# Mutating a minibinder against a 2-oxoglutarate dehydrogenase E1 domain protein

The target was a bilaterian protein containing a 2-oxoglutarate dehydrogenase E1 component/KDG C-terminal domain. Its site comprised two largely helical stretches: D32, K35, A36, D39, R40 and K41 in one, and S119, K120, A121, L124, K125, L127, S128, L131 and D132 in the other.

Target sequence: MFQRIIPDSSVASQSPQNVKKVIFCSGKVYYDLKKAREDRKLENDITITRVEQISPFPYDLIKSECAKYPNAQLSWAQEEHKNQGPWFYVQPRFETALTGSRDVVYVGRPTAASPATGSKAQHLKELSHLLDDAMAL

Starting binder, 65 residues: QSIQERIERLRAAGEDDLETLQRMMDAVAAIADEADAEGDEESYEQLEELYISLSGRYRRAKAAQ

Folding the sequences together gives this model.
Amino acid sequence: MFQRIIPDSSVASQSPQNVKKVIFCSGKVYYDLKKAREDRKLENDITITRVEQISPFPYDLIKSECAKYPNAQLSWAQEEHKNQGPWFYVQPRFETALTGSRDVVYVGRPTAASPATGSKAQHLKELSHLLDDAMAL
Amino acid sequence: QSIQERIERLRAAGEDDLETLQRMMDAVAAIADEADAEGDEESYEQLEELYISLSGRYRRAKAAQ
Repeated sequence: MFQRIIPDSSVASQSPQNVKKVIFCSGKVYYDLKKAREDRKLENDITITRVEQISPFPYDLIKSECAKYPNAQLSWAQEEHKNQGPWFYVQPRFETALTGSRDVVYVGRPTAASPATGSKAQHLKELSHLLDDAMAL
Repeated sequence: QSIQERIERLRAAGEDDLETLQRMMDAVAAIADEADAEGDEESYEQLEELYISLSGRYRRAKAAQ
């Protein structure tokens, strides 16, 4: 069955009032986020919701998911540079779904002038920084 | 000393000293470039996983200070 979002099923989702951060993401970065959360022992503090259908944007499901976690900081995480992934598409739609009441913090690499990639070593360093920002409470 | 042998040596190291963990992360990153240059995708995937694990250990060690 196709799900437009996949909510978090971790232990944090069982105590939603105690969740400190909700991370929304799409694609393979989910697996890096899940591993980082596990390695850093943050499964009680951080939920990760996968957005499987970015377009059309699932306004109803996003609104419901955010409402589950009233005390959490909301964030969007992506591997792509800020201007090269879905951020500029999803940000205004999050704002609409939430009626401007809650901010969504961007997690990822900054805006880039070109899509040129560096070495694999540089990719790993940038991924580590992304994960540090994602897991920051 | 093959890429796989170097991965196994780094996995076996149990140090939680921040300076040592940073040096291990730097080494893993350098080996990742070697694996990529050889087209060794399997080794690269292992190096990425190891890098993420080391960064988690680094963060935990830093929080304990």

Every structure and outcome here was computed, and none was measured. Each step mutated the best design so far, called the reference, and was compared with it.

## Step 1: E48R and I52Y

Both mutations fell in binder helix 3. E48 had touched target L124 and L127, close to the like-charged D32, while I52 had rested against D32, K35, L127 and L131. Given the pair, predicted binding dropped, and the reference stood.

R48 formed a salt bridge with target D32, but Y52 touched only L124 and L127, and binder R59 lost its salt bridge to D132. These losses may have outweighed the new charge pair.

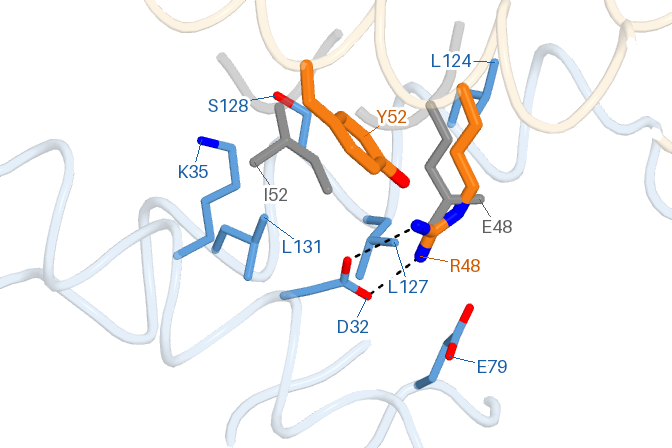
I52Y and E48R near target D32, K35, L124, L127 and L131, with old side chains gray, new ones orange and target residues blue. The close-ups each come from a single predicted structure, whose polar contacts are dashed; the discussion ignores those that don't recur across predictions.

## Step 2: A29M

A29, in binder helix 2, had packed against target A121. The modelled outcome of A29M was a loss, so alanine stayed.

Methionine reached target L124 and K125 as well as A121. The added contacts did not explain the decline, though a longer side chain may fit poorly where two helices approach closely.

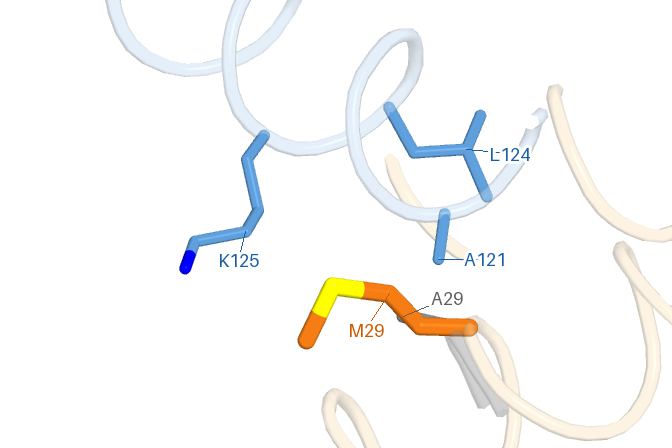
A29M beside target A121, L124 and K125.

## Step 3: A29S and D36E

In binder helix 2, A29 had met target A121 and D36 had met target K120. Once both mutations were in the sequence, expected affinity was much lower, and they were discarded.

The binder could not be placed reliably. Serine added polarity and glutamate lengthened an acidic side chain, but their effects could not be separated.

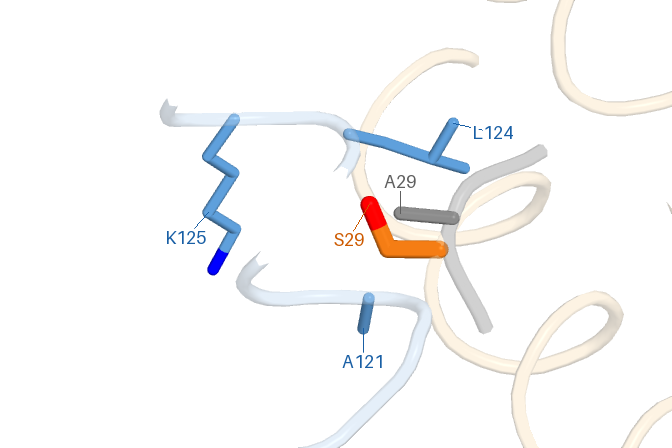
A29S with target A121, L124 and K125.

## Step 4: A32R and Y51K

Binder A32, in helix 2, had only grazed target K120 and L124, whereas Y51, in helix 3, had lain against L124, K125 and S128. Predicted binding fell sharply with this pair, leaving the reference unchanged.

No dependable complex emerged. Both mutations brought positive charge toward target K120 and K125, so repulsion was plausible, as was a cost for removing the aromatic ring.

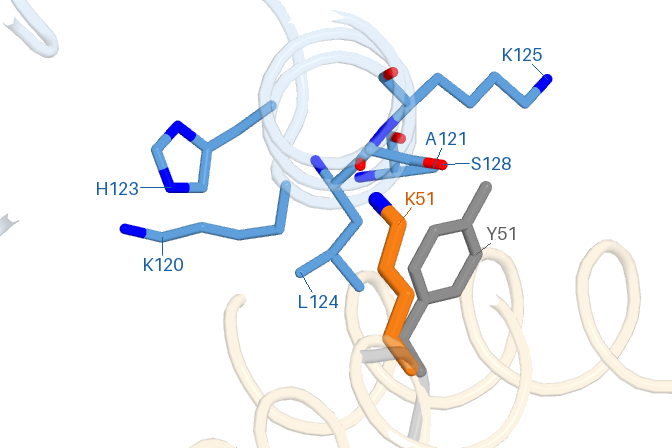
Y51K laid onto the earlier design's pose, near target K120, L124, K125 and S128.

## Step 5: I52Y and R59H

Binder I52 had spanned both stretches of the site. R59, farther along helix 3, had formed a salt bridge with target D132 while lying near R40. The computed result for target engagement was a loss, and neither mutation was kept.

Y52 touched target L124, L127 and S128, and H59 touched R40 instead of D132. Binder E48 also moved away from target D32 and L127. As in step 1, the tyrosine variant lacked the hold on K35 and L131 and the D132 salt bridge, any of which could have mattered.

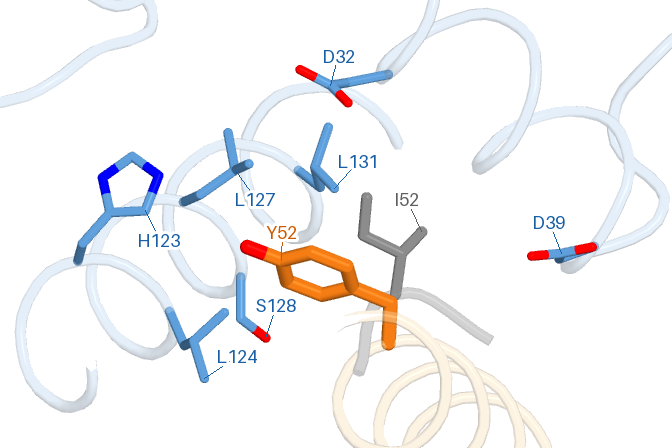
I52Y among target D32, L124, L127, S128 and L131.

## Step 6: E48V and R60E

Binder E48 had touched target L124 and L127 near the acidic D32, and R60, also in helix 3, had brushed D39 and R40. With both mutations, predicted affinity was higher, and this design became the reference.

V48 packed against target L124, E60 made no lasting contact, and binder D33 lost its packing against A121. Removing an acid from beside target D32 probably helped, although R60E may have contributed.

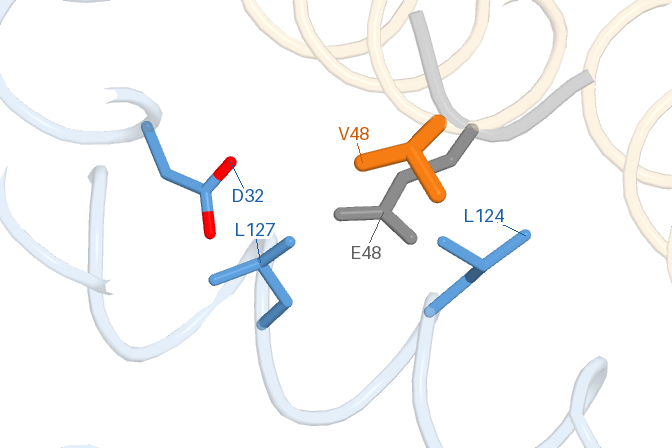
E48V near target D32, L124 and L127.

## Step 7: D36E and I52E

Binder D36 had touched target K120, and I52 in this reference had contacted target D32, K35, A36, L127 and L131. Given the two glutamates, modelled binding dropped steeply, and both were rejected.

The binder's position was uncertain. A carboxylate at 52 would have faced leucines and target D32, an unfavorable setting, but D36E was not tested alone.

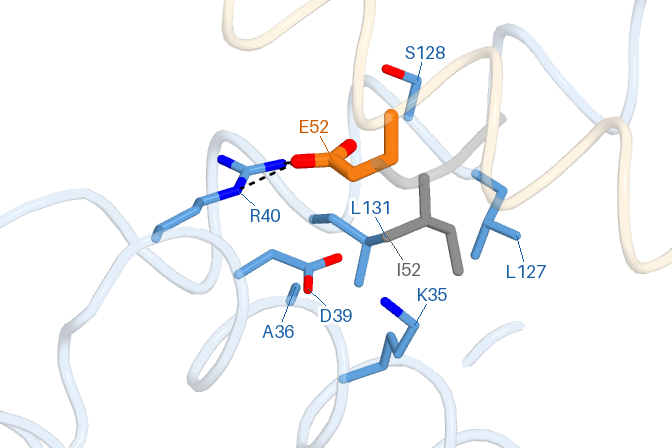
I52E with target K35, A36, D39, L127 and L131.

## Step 8: S55N

S55, in binder helix 3, had made only glancing contact with target R40 and S128. The predicted outcome of S55N was an improvement, and it was carried into a new reference.

Asparagine packed against target S128 and hydrogen-bonded to D132, while binder R59 no longer sat near the like-charged R40. The longer amide apparently reached a partner that serine could not.

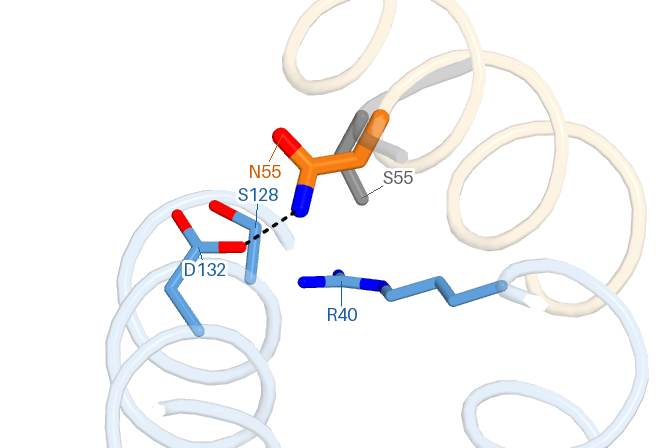
S55N near target R40, S128 and D132.

## Step 9: Q4R

Q4, in binder helix 1, had no persistent contact with the target. With Q4R in place, expected affinity was essentially unchanged, and the reference was retained.

Arginine made no lasting contact either, consistent with a position away from the interface.

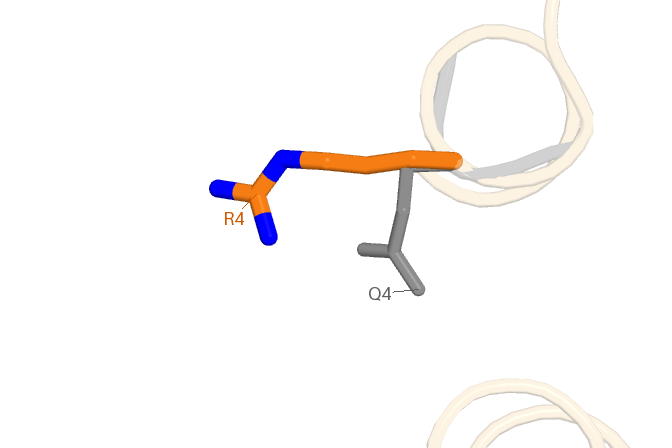
Q4R, with no target residue close enough to be drawn.

## Step 10: I52R

Binder I52 had nestled among target D32, K35, A36, L127 and L131. Given I52R alone, predicted binding fell greatly, so isoleucine remained.

Arginine merely skimmed target K35. Binder D26 and D36 gained salt bridges to K125 and K120, and N55 gained a hydrogen bond to S128, but binder E49, N55 and R59 all lost packing. The new polar contacts apparently could not replace a well-fitted hydrophobic side chain.

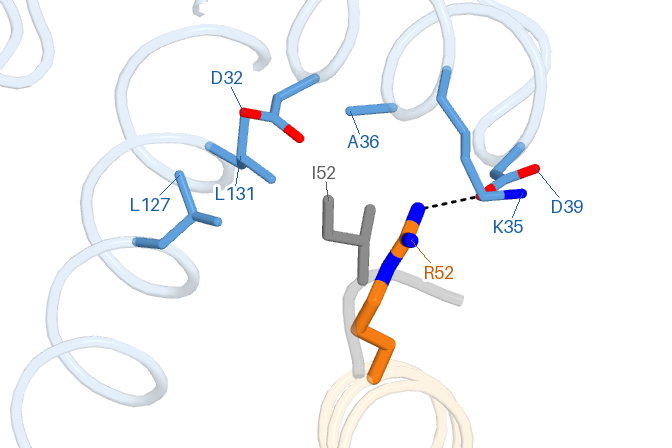
I52R among target D32, K35, A36, L127 and L131.

## Step 11: A29W

Binder A29 had set its methyl group against target A121. The computed outcome of A29W was a large loss, and it was not adopted.

No trustworthy binding arrangement was found. Together with the milder decline for methionine, this suggested that the position had little room for bulk.

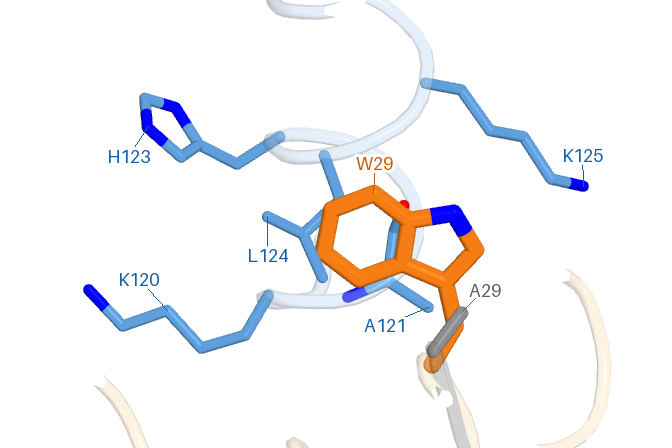
A29W laid onto the earlier design's pose, near target K120, A121, L124 and K125.

## Step 12: I52E and N55Q

Binder I52 had filled the patch beside target L127 and L131, while N55 had touched S128 and hydrogen-bonded to D132. With both replaced, modelled affinity was far lower, and the reference held.

The placement was again unreliable. I52E was common to this step and step 7, making it the likelier cause, but the effect of the longer amide at 55 remained unknown.

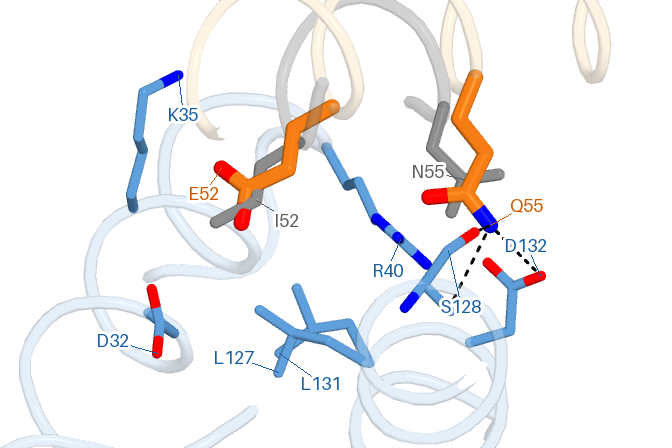
I52E and N55Q near target K35, L127, S128, L131 and D132.

## Step 13: Y51F and R59Q

Binder Y51 had covered target L124, K125 and S128, and R59 had paired with D132. Given these mutations, predicted binding stayed about level, and the reference was not replaced.

F51 kept target L124 and K125 but lost S128, while Q59 packed against D132 and hydrogen-bonded to it. The tyrosine hydroxyl and the charge at 59 thus seemed dispensable, unless opposing effects had cancelled.

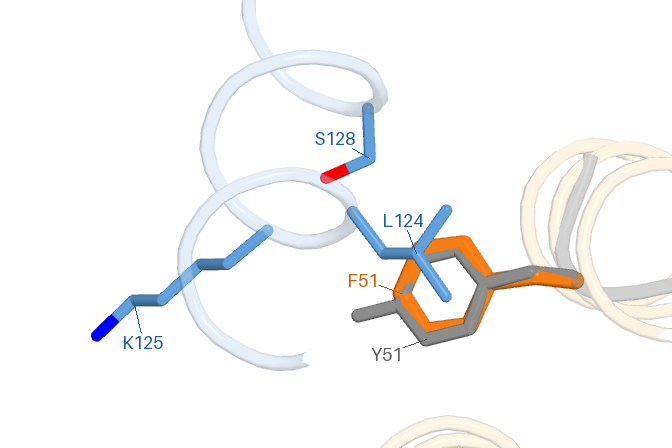
Y51F against target L124, K125 and S128.

## Step 14: A29D and R59H

Binder A29 had contacted target A121, and R59 had supplied the salt bridge to D132. The modelled outcome of the pair was a severe loss, and both were set aside.

The complex could not be predicted with confidence. Aspartate would have put a charge into a close nonpolar contact, and histidine had missed D132 in step 5, so either could have contributed.

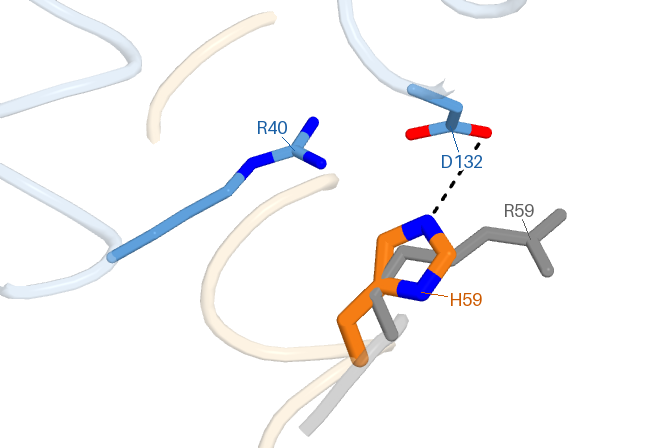
R59H near target R40 and D132.

## Step 15: I52P

Binder I52 had reached from target D32, K35 and A36 across to L127 and L131. Once proline was there, expected affinity was much lower, and the mutation was dropped.

P52 retained only target L131, and binder E49 lost K35. Binder A32 gained packing against K120 and L124, and Y44 against L124, suggesting a shifted pose. Proline probably underfilled the patch and, lacking a backbone amide hydrogen, may have disturbed helix 3.

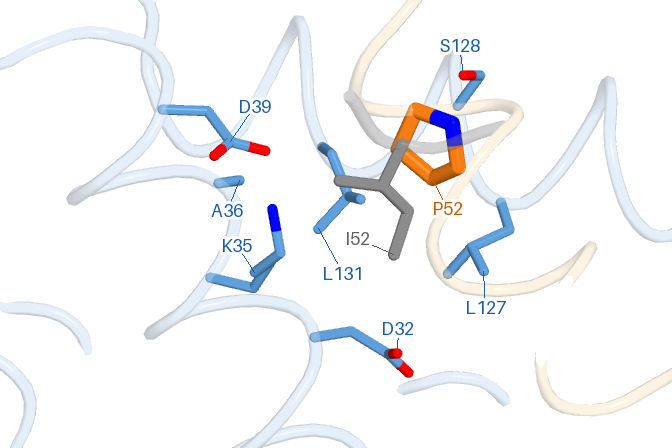
I52P among target D32, K35, A36, L127 and L131.

## Step 16: Y51M and I52V

Binder Y51 had touched target L124, K125 and S128, with I52 occupying the adjacent patch. Predicted binding dropped heavily for this pair, so the reference continued.

M51 kept only target L124. V52 kept target K35, A36 and L131 but lost D32 and L127, and binder A32 and Y44 gained the same contacts as in step 15. Both replacements were hydrophobic, which suggested that size and shape also mattered, at one position or both.

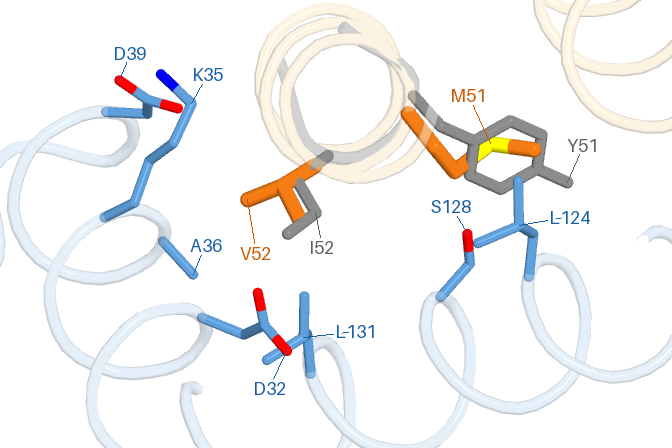
I52V and Y51M near target K35, A36, L124, S128 and L131.

## Step 17: I52N and R59K

Binder I52 had contacted both stretches of the site, and R59 had paired with target D132. The computed outcome for engagement was a large loss, and neither mutation went forward.

K59 preserved the salt bridge, but N52 touched only target L131, and binder E49 lost K35. The reduced packing around 52 was the more plausible cause, although it was not isolated.

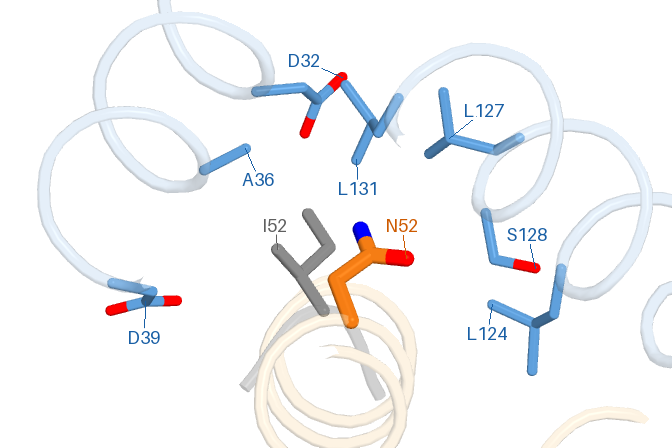
I52N near target D32, A36, L127 and L131.

## Step 18: R9E and G56A

R9, in binder helix 1, had no sustained target contact, and G56, in helix 3, had barely reached target R40. With both mutations, predicted affinity was higher, and the variant became the reference.

A56 packed against target D39 and R40, while E9 remained out of contact. The added methyl group plausibly filled a gap, and alanine favors helices more than glycine does. An indirect contribution from R9E could not be excluded.

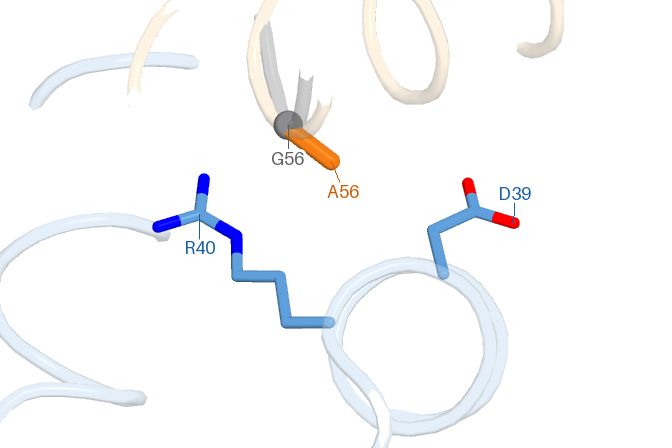
G56A beside target D39 and R40.

## The resulting design

The best design carried R9E, E48V, S55N, G56A and R60E. It was predicted to bind far better than the starting binder, with a confidently modelled interface.

Final sequence: QSIQERIEELRAAGEDDLETLQRMMDAVAAIADEADAEGDEESYEQLVELYISLNARYREAKAAQ

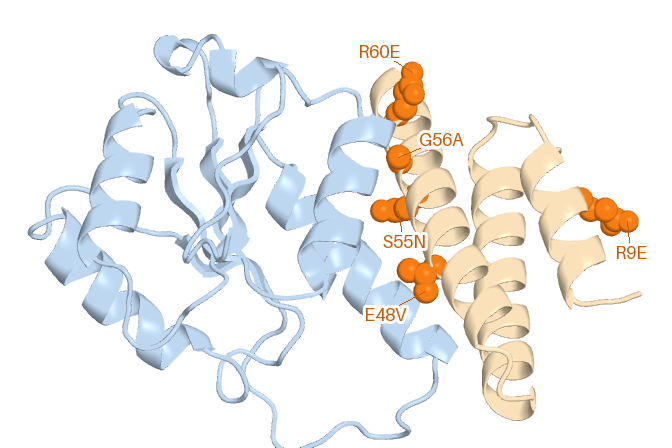
The whole final complex, with the target pale blue, the binder pale orange and side chains that differ from the start as orange spheres.

## What this target wants from a binder

The predictions favored a hydrophobic center on binder helix 3. Isoleucine at 52 linked target K35 and A36 to L127 and L131, and every variant that replaced it fared worse. Position 51 appeared to need an aromatic ring against target L124 and K125. Valine at 48, touching L124, belonged to an improved pair that removed an acid from beside target D32.

Around this center, the models favored asparagine at binder 55 to hydrogen-bond with target D132, and alanine at 56, introduced with R9E, against D39 and R40. Position 59 seemed to suit a long hydrogen-bond donor, arginine or glutamine, reaching D132. In the final model, binder E49 also packed against target K35, and S53 hydrogen-bonded to K35 and D39.

On helix 2, the predictions favored a small alanine at 29 against target A121. Binder D33 hydrogen-bonded to the backbone of target K120 and A121, while D36 and helix 3's Y44 packed against K120, though their individual importance was not established.

The predictions argued against bulk at binder 29 and against arginine or proline at 52. Paired mutations also cast doubt on polar residues at 29, on acidic, polar, smaller or aromatic residues at 52, on positive charge at 32 and 51, and on histidine at 59. New salt bridges did not rescue predicted binding when the central packing was lost.